Researcher: An aspartate stands out among the hydrophobic side chains of our site, on an OmpR/PhoB-type domain-containing protein from Alicyclobacillus.

The target is: MRSGKEILLSDMEFRLLDELFRKRNQIVPTSDLIYALWNTVPTACRANLANLIYRLRNHLGDRSLIVSVHGVGYMLRVSQDYLERIVNQMVTMVVA

The starting nanobody, numbered sequentially rather than by an antibody scheme, is: EVQLVESGGGLVQAGGSLRLSCVASGITGDLDFMAWYRQPPGNERDWVATIVYEFTYYADSVKGRFTVSRDNAKNTLYLQMNSLEPEDTATYYCWDYYRDIWGQGTLVTVSS

The two are predicted to dock like this:
Amino acid sequence: MRSGKEILLSDMEFRLLDELFRKRNQIVPTSDLIYALWNTVPTACRANLANLIYRLRNHLGDRSLIVSVHGVGYMLRVSQDYLERIVNQMVTMVVA
Amino acid sequence: EVQLVESGGGLVQAGGSLRLSCVASGITGDLDFMAWYRQPPGNERDWVATIVYEFTYYADSVKGRFTVSRDNAKNTLYLQMNSLEPEDTATYYCWDYYRDIWGQGTLVTVSS
């Protein structure tokens, strides 16, 4: 299979993206993200979340898409440009 | 292991309708970045429709006739195809954008 897409997300990165997208353009508290991803108390996984955010940021190709709000949480910025970029990648993908 | 399986293809007369299904297995319910493609006989695979969460996008050739939708409880992506034309004859594939996984395809033949 040929693919024009350069980025593959891990299962955990995809789950993080999904949680942030559900409340896109709004800050999602760190505690809510940790509960959604690991079903546990916030203090158990803070480093794990930070590492996951770092990897997701890099894999999305635009580090500005995920905004960190210190002491509060994270927000995915979803704009028309973001959506158009995804669709354009799908439209322009060459598949033999 | 994540797999996508299309079904619902078949032979239909021009003007008819078909509903294609794409069932995902081995996932945790994340069919939020999905697309349909089609490959006409002897041609390259062309983009048909995309769904990103609640947002949908269509190729000009199918706008108004095709509708993409999703049932997360069943891990299933759908393509409703109405007012079919002979030019819609192709093998139809679903594709998961972030996982880069294709289904095996389902053949749609539209007779004149």

Modeller: That aspartate is target D18, on a helix with F14, L17 and F21. Another target helix presents L83, I86, V87 and M90. All structures and binding outcomes here are computed, not measured.

Researcher: What does V52T+Y53F do in CDR2?

Modeller: Predicted affinity falls, and no reliable pose emerges. Binder V52 only grazes target L83 and I86, while Y53 rests on target F21 and hydrogen-bonds to D18. Phenylalanine cannot make that bond, though a polar threonine beside hydrophobic residues may also contribute.

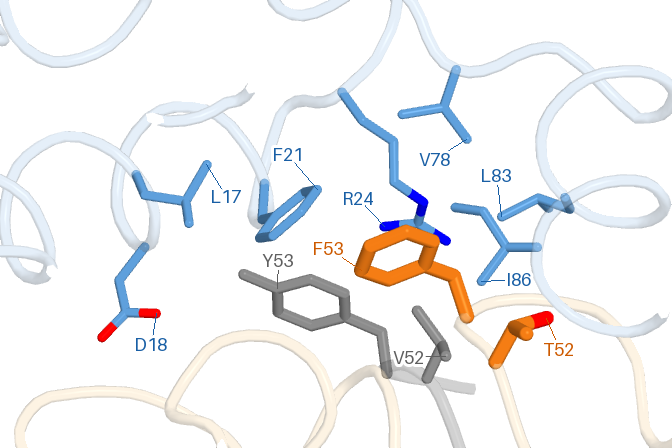
V52T+Y53F near target D18, F21, L83 and I86, with old side chains gray, new ones orange and target residues blue. In every panel, a dashed line is a polar contact in that particular model; some don't hold up in repeat predictions, and the text doesn't count them.

Researcher: And Y97F+D100S in CDR3?

Modeller: Predicted affinity holds about level, so the start remains the working design. Binder F97 still lies against target Q89 and M90, but loses the tyrosine's hydrogen bond to Q89 and its contacts with K5 and I86. S100 gives up a bond to target S3. Neither bond appears essential.

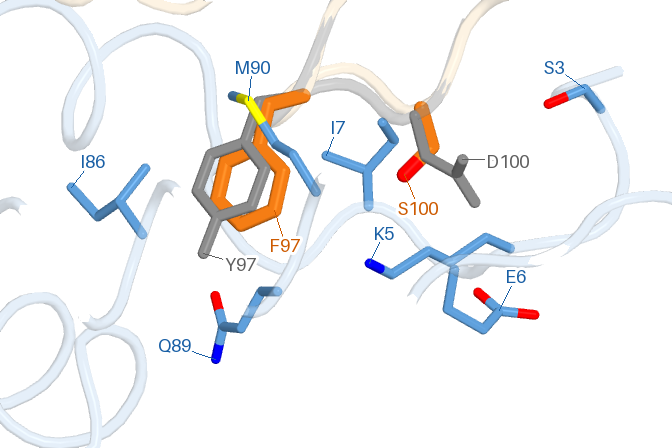
Y97F+D100S beside target S3, Q89 and M90.

Researcher: How does F33M+V52L+Y53I+Y98G fare?

Modeller: The modelled interface deteriorates sharply, leaving no credible pose. Three binder rings vanish: F33 in CDR1 from target L17 and I86, Y53 from F21, and Y98 in CDR3 from K5, L9, L17 and L60. Lost packing is the likely cause, but no single change can be blamed.

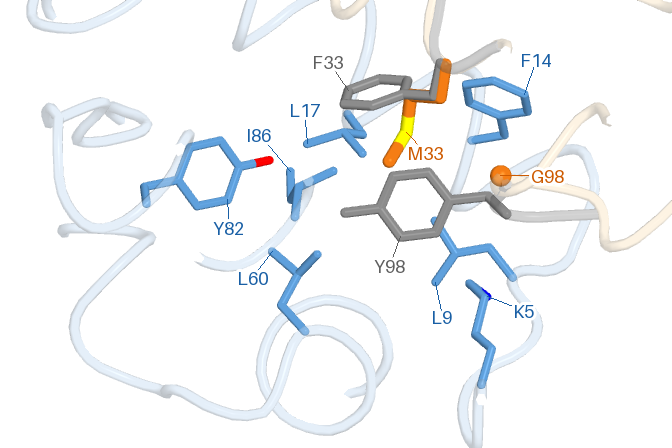
F33M+Y98G overlaid on the earlier pose, near target L9, L17, L60 and I86.

Researcher: What about W95D+Y97E?

Modeller: Predicted affinity falls steeply, with no dependable pose. In CDR3, binder W95 covers target M93, and Y97 covers I86 and M90. Carboxylates there would have to shed water against nonpolar surface, which is probably costly.

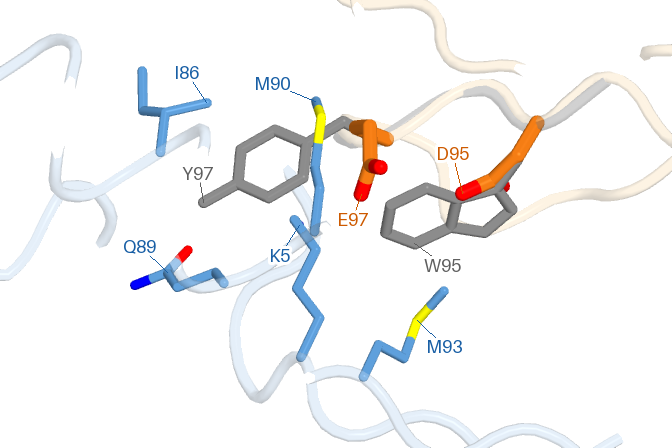
W95D+Y97E overlaid on the earlier pose, near target I86, M90 and M93.

Researcher: And D30S+Y97F?

Modeller: The modelled interface improves, and this becomes the working design. In CDR1, binder S30 hydrogen-bonds to target D18, where D30 put like charges close together. F97 contacts target I7, Q89 and M90, and framework Y37 gains bonds to the backbone of target V91 and M93. Since Y97F made no difference alongside D100S, relief of repulsion is the likelier explanation.

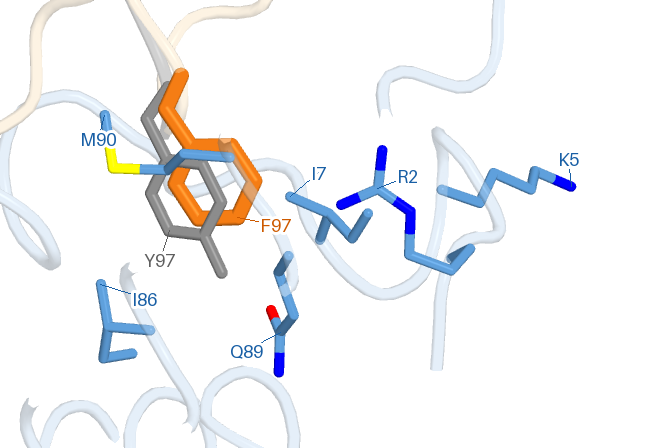
Y97F among target I7, Q89 and M90.

Researcher: What happens with E54A+Y57T in CDR2?

Modeller: Predicted affinity drops a long way, and the pose becomes uncertain. Alanine cannot keep binder E54's salt bridge with target R24, and threonine has less reach than Y57, which leans on target V87. Either loss could matter.

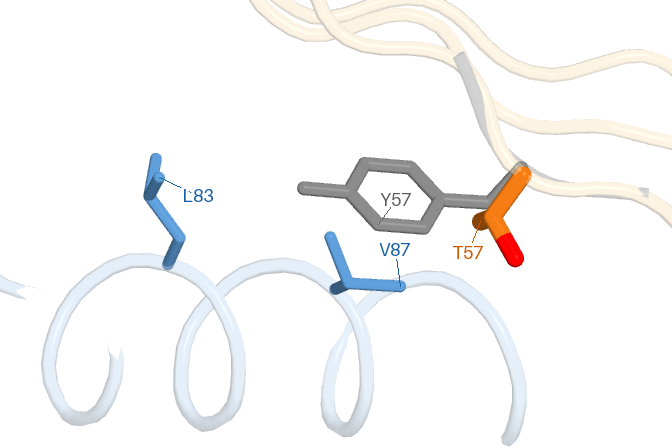
Y57T overlaid on the earlier pose, near target L83 and V87.

Researcher: And T28S+F55Y?

Modeller: The modelled interface is essentially unchanged, and neither change is kept. Binder residue 28, in CDR1, only brushes target D11 and R15 either way. In CDR2, Y55 sits on target L83 as F55 does, so the extra hydroxyl seems merely tolerated.

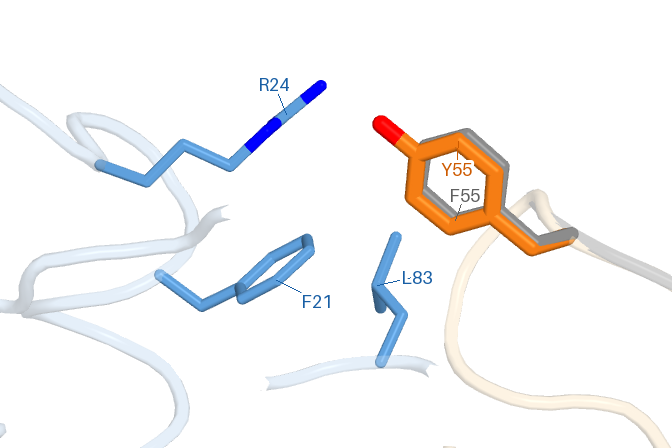
F55Y beside target F21, R24 and L83.

Researcher: What comes of D32Y+Y53K?

Modeller: Predicted affinity falls heavily, without a trustworthy pose. Removing binder D32 from near target D18 and adding a lysine might seem electrostatically sound. But Y53's ring no longer covers target F21, and a tyrosine at 32 may crowd the site.

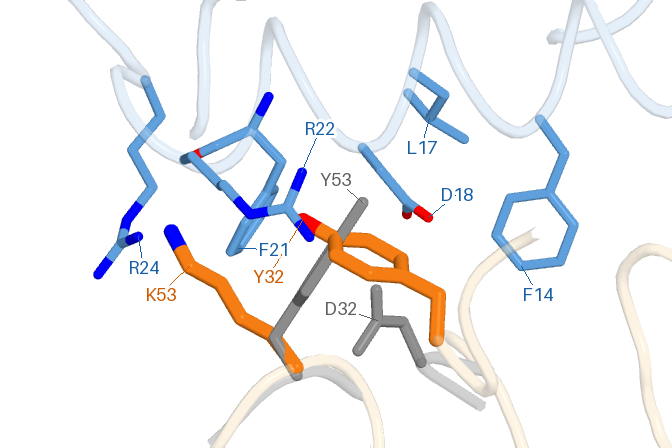
D32Y+Y53K overlaid on the earlier pose, near target D18, F21 and R22.

Researcher: How about F55W+Y57M+Y98L+R99S?

Modeller: The modelled interface deteriorates severely, and no pose is convincing. In the working design, binder F55 and Y57 cover target L83 and V87, Y98 nestles among target L9, F14, L17 and L60, and R99 lies on F14. The replacements are mostly hydrophobic, which suggests that shape matters too.

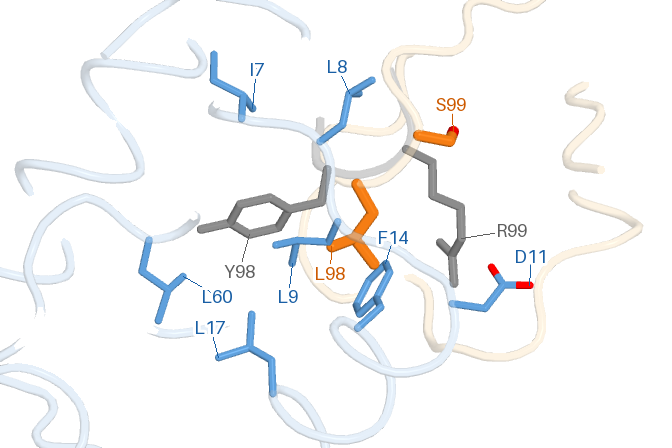
Y98L+R99S overlaid on the earlier pose, near target L9, F14, L17 and L60.

Researcher: And S30I+Y98D?

Modeller: There is a large fall in predicted affinity, with no reliable pose. Isoleucine cannot make binder S30's hydrogen bond to target D18. Aspartate at 98 would bring a charge into the hydrophobic pocket by target L9 and L17, plausibly the greater cost.

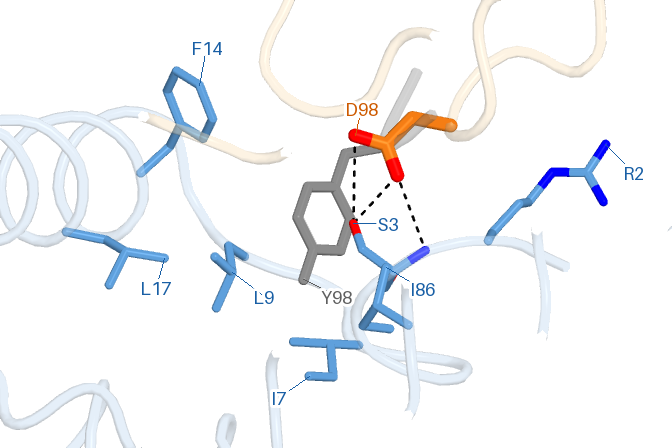
Y98D near target L9, F14 and L17.

Researcher: What does D32N+V52M+W95M+D100H do?

Modeller: Predicted affinity rises, and all four changes enter the working design. Binder N32 trades a like-charge pairing with target D18 for a hydrogen bond. M52 settles against target L83 and I86, which valine scarcely reached, and M95 retains target M93. H100 lies along target E6, I7 and L8, bonding to I7's backbone. Binder Y37 loses its two added bonds, and the net gain cannot be assigned to one change.

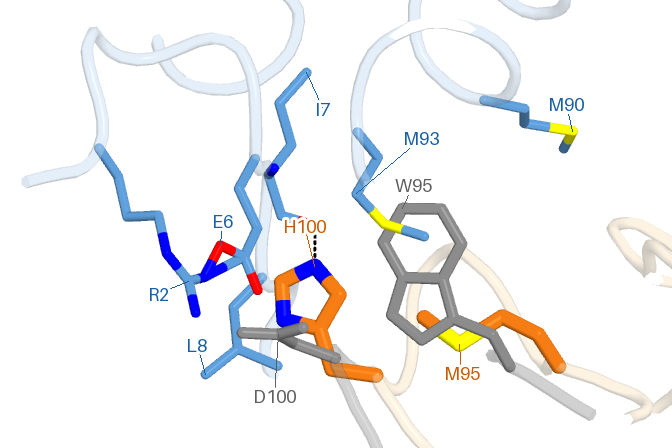
W95M+D100H near target E6, I7, L8 and M93.

Researcher: And Y53K+F55E?

Modeller: The modelled interface deteriorates greatly, with no credible pose. Binder Y53 bonds to both the side chain and backbone of target D18 and rests on F21 and R22, while F55 touches target F21, R24 and L83. The new charges could in principle pair with D18 and R24, but probably cannot replace two rings around F21.

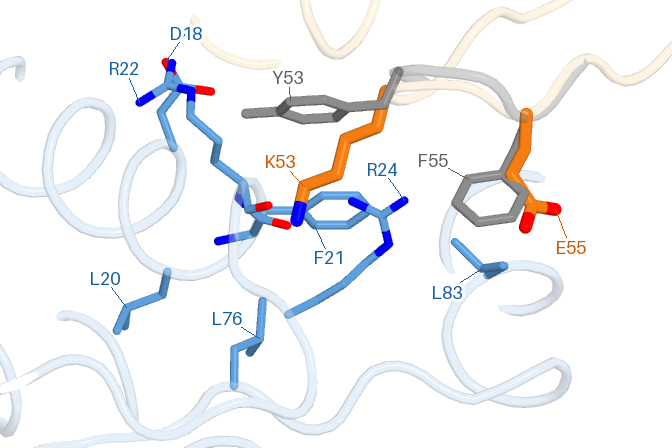
Y53K+F55E overlaid on the earlier pose, near target D18, F21, R24 and L83.

Researcher: What about S30N+Y98F?

Modeller: The modelled interface improves, making this the working design. Binder F98 keeps the tyrosine's contacts with target I7, L9, F14 and L17 and its backbone bond to L9, and adds I86. A ring without a hydroxyl may suit this nonpolar pocket better. N30 loses serine's bond to target D18, so being uncharged may matter more there than bonding. Binder H100 also gains a bond to target E6.

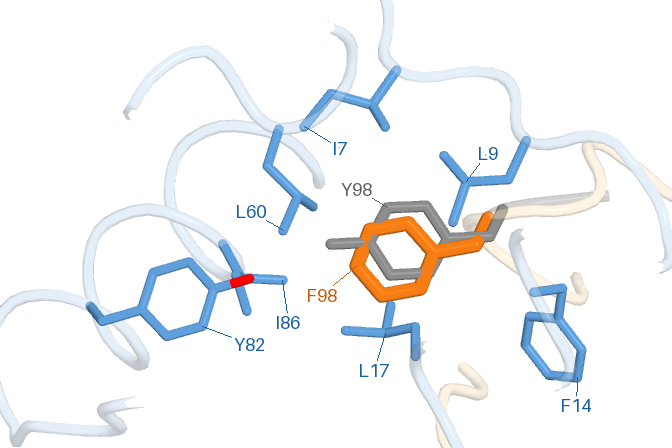
Y98F among target I7, L9, F14, L17 and I86.

Researcher: How does F55L+Y57R turn out?

Modeller: Predicted affinity falls. Binder R57 still touches target V87 and adds a salt bridge with E84, but L55 retains only target L83, losing F21 and R24. The new bridge apparently does not repay the lost aromatic packing.

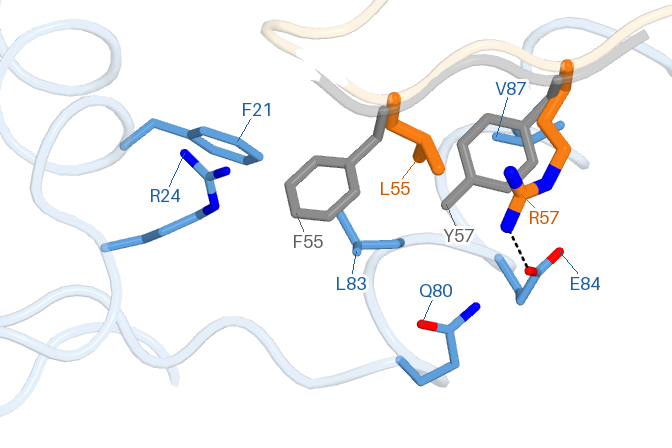
F55L+Y57R near target F21, R24, L83, E84 and V87.

Researcher: And Y53R+E54D?

Modeller: Predicted affinity falls sharply. Binder R53 forms a salt bridge with target D18 but sits close to the positive R22, and D54 keeps the bridge to target R24. The pose shifts, and framework Y37 and W102 lose target M93. Charge repulsion or the shorter acid's reach may displace the binder.

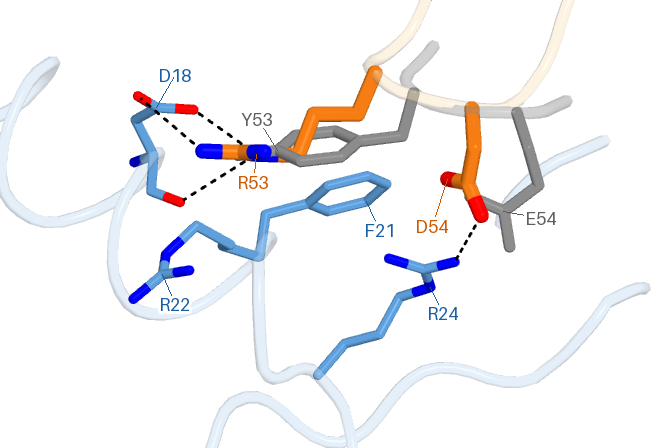
Y53R+E54D beside target D18, F21, R22 and R24.

Researcher: What does R99E+H100A do?

Modeller: The modelled interface deteriorates badly, and no pose is dependable. Binder R99 lies on target F14, and H100 touches and hydrogen-bonds to target E6. Alanine cannot make that bond, and glutamate brings negative charge toward an already acidic region. Serine was tolerated at 100 earlier, so R99E may matter more.

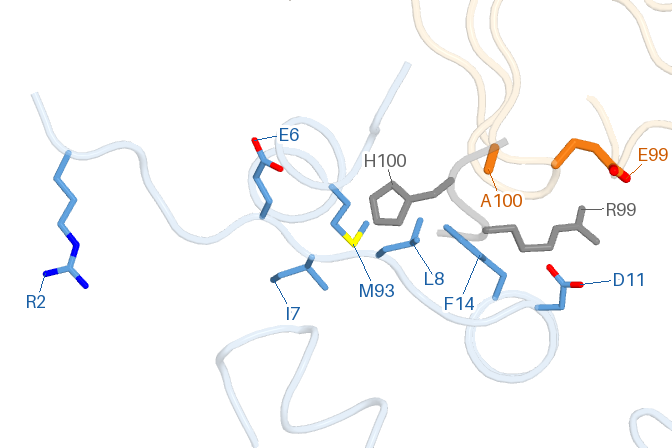
R99E+H100A overlaid on the earlier pose, near target E6, D11 and F14.

Researcher: Which design is best overall?

Modeller: The one carrying D30N+D32N+V52M+W95M+Y97F+Y98F+D100H. Its predicted affinity is far above the start's, though the modelled interface is only moderately certain.

Its sequence is: EVQLVESGGGLVQAGGSLRLSCVASGITGNLNFMAWYRQPPGNERDWVATIMYEFTYYADSVKGRFTVSRDNAKNTLYLQMNSLEPEDTATYYCMDFFRHIWGQGTLVTVSS

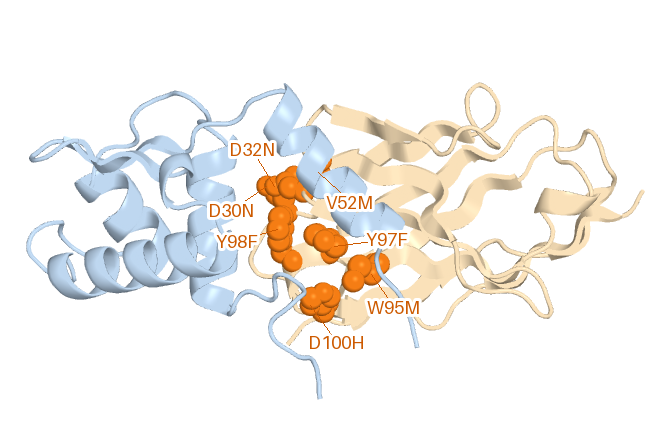
The final complex, target pale blue and binder pale orange, with side chains that differ from the start as orange spheres.

Researcher: What does this target want from a binder?

Modeller: The predictions favor broad hydrophobic cover with a few well-placed polar groups, though the changes come in combinations, so individual roles are inferred. Binder 98 favors phenylalanine among target I7, L9, F14 and L17. Rings at binder 33, 53 and 55 surround target F21, with Y53 also bonding to D18. Binder M52, Y57, M95 and F97, with framework Y37, W47 and W102, cover the target from L83 to M93.

Among polar positions, they favor neutral side chains at binder 30 and 32 near target D18, glutamate at 54 for target R24, arginine at 99 over F14, and histidine at 100 by E6. They disfavor acids facing D18, charges on the hydrophobic patches, and exchanging an aromatic ring for a smaller side chain or a salt bridge.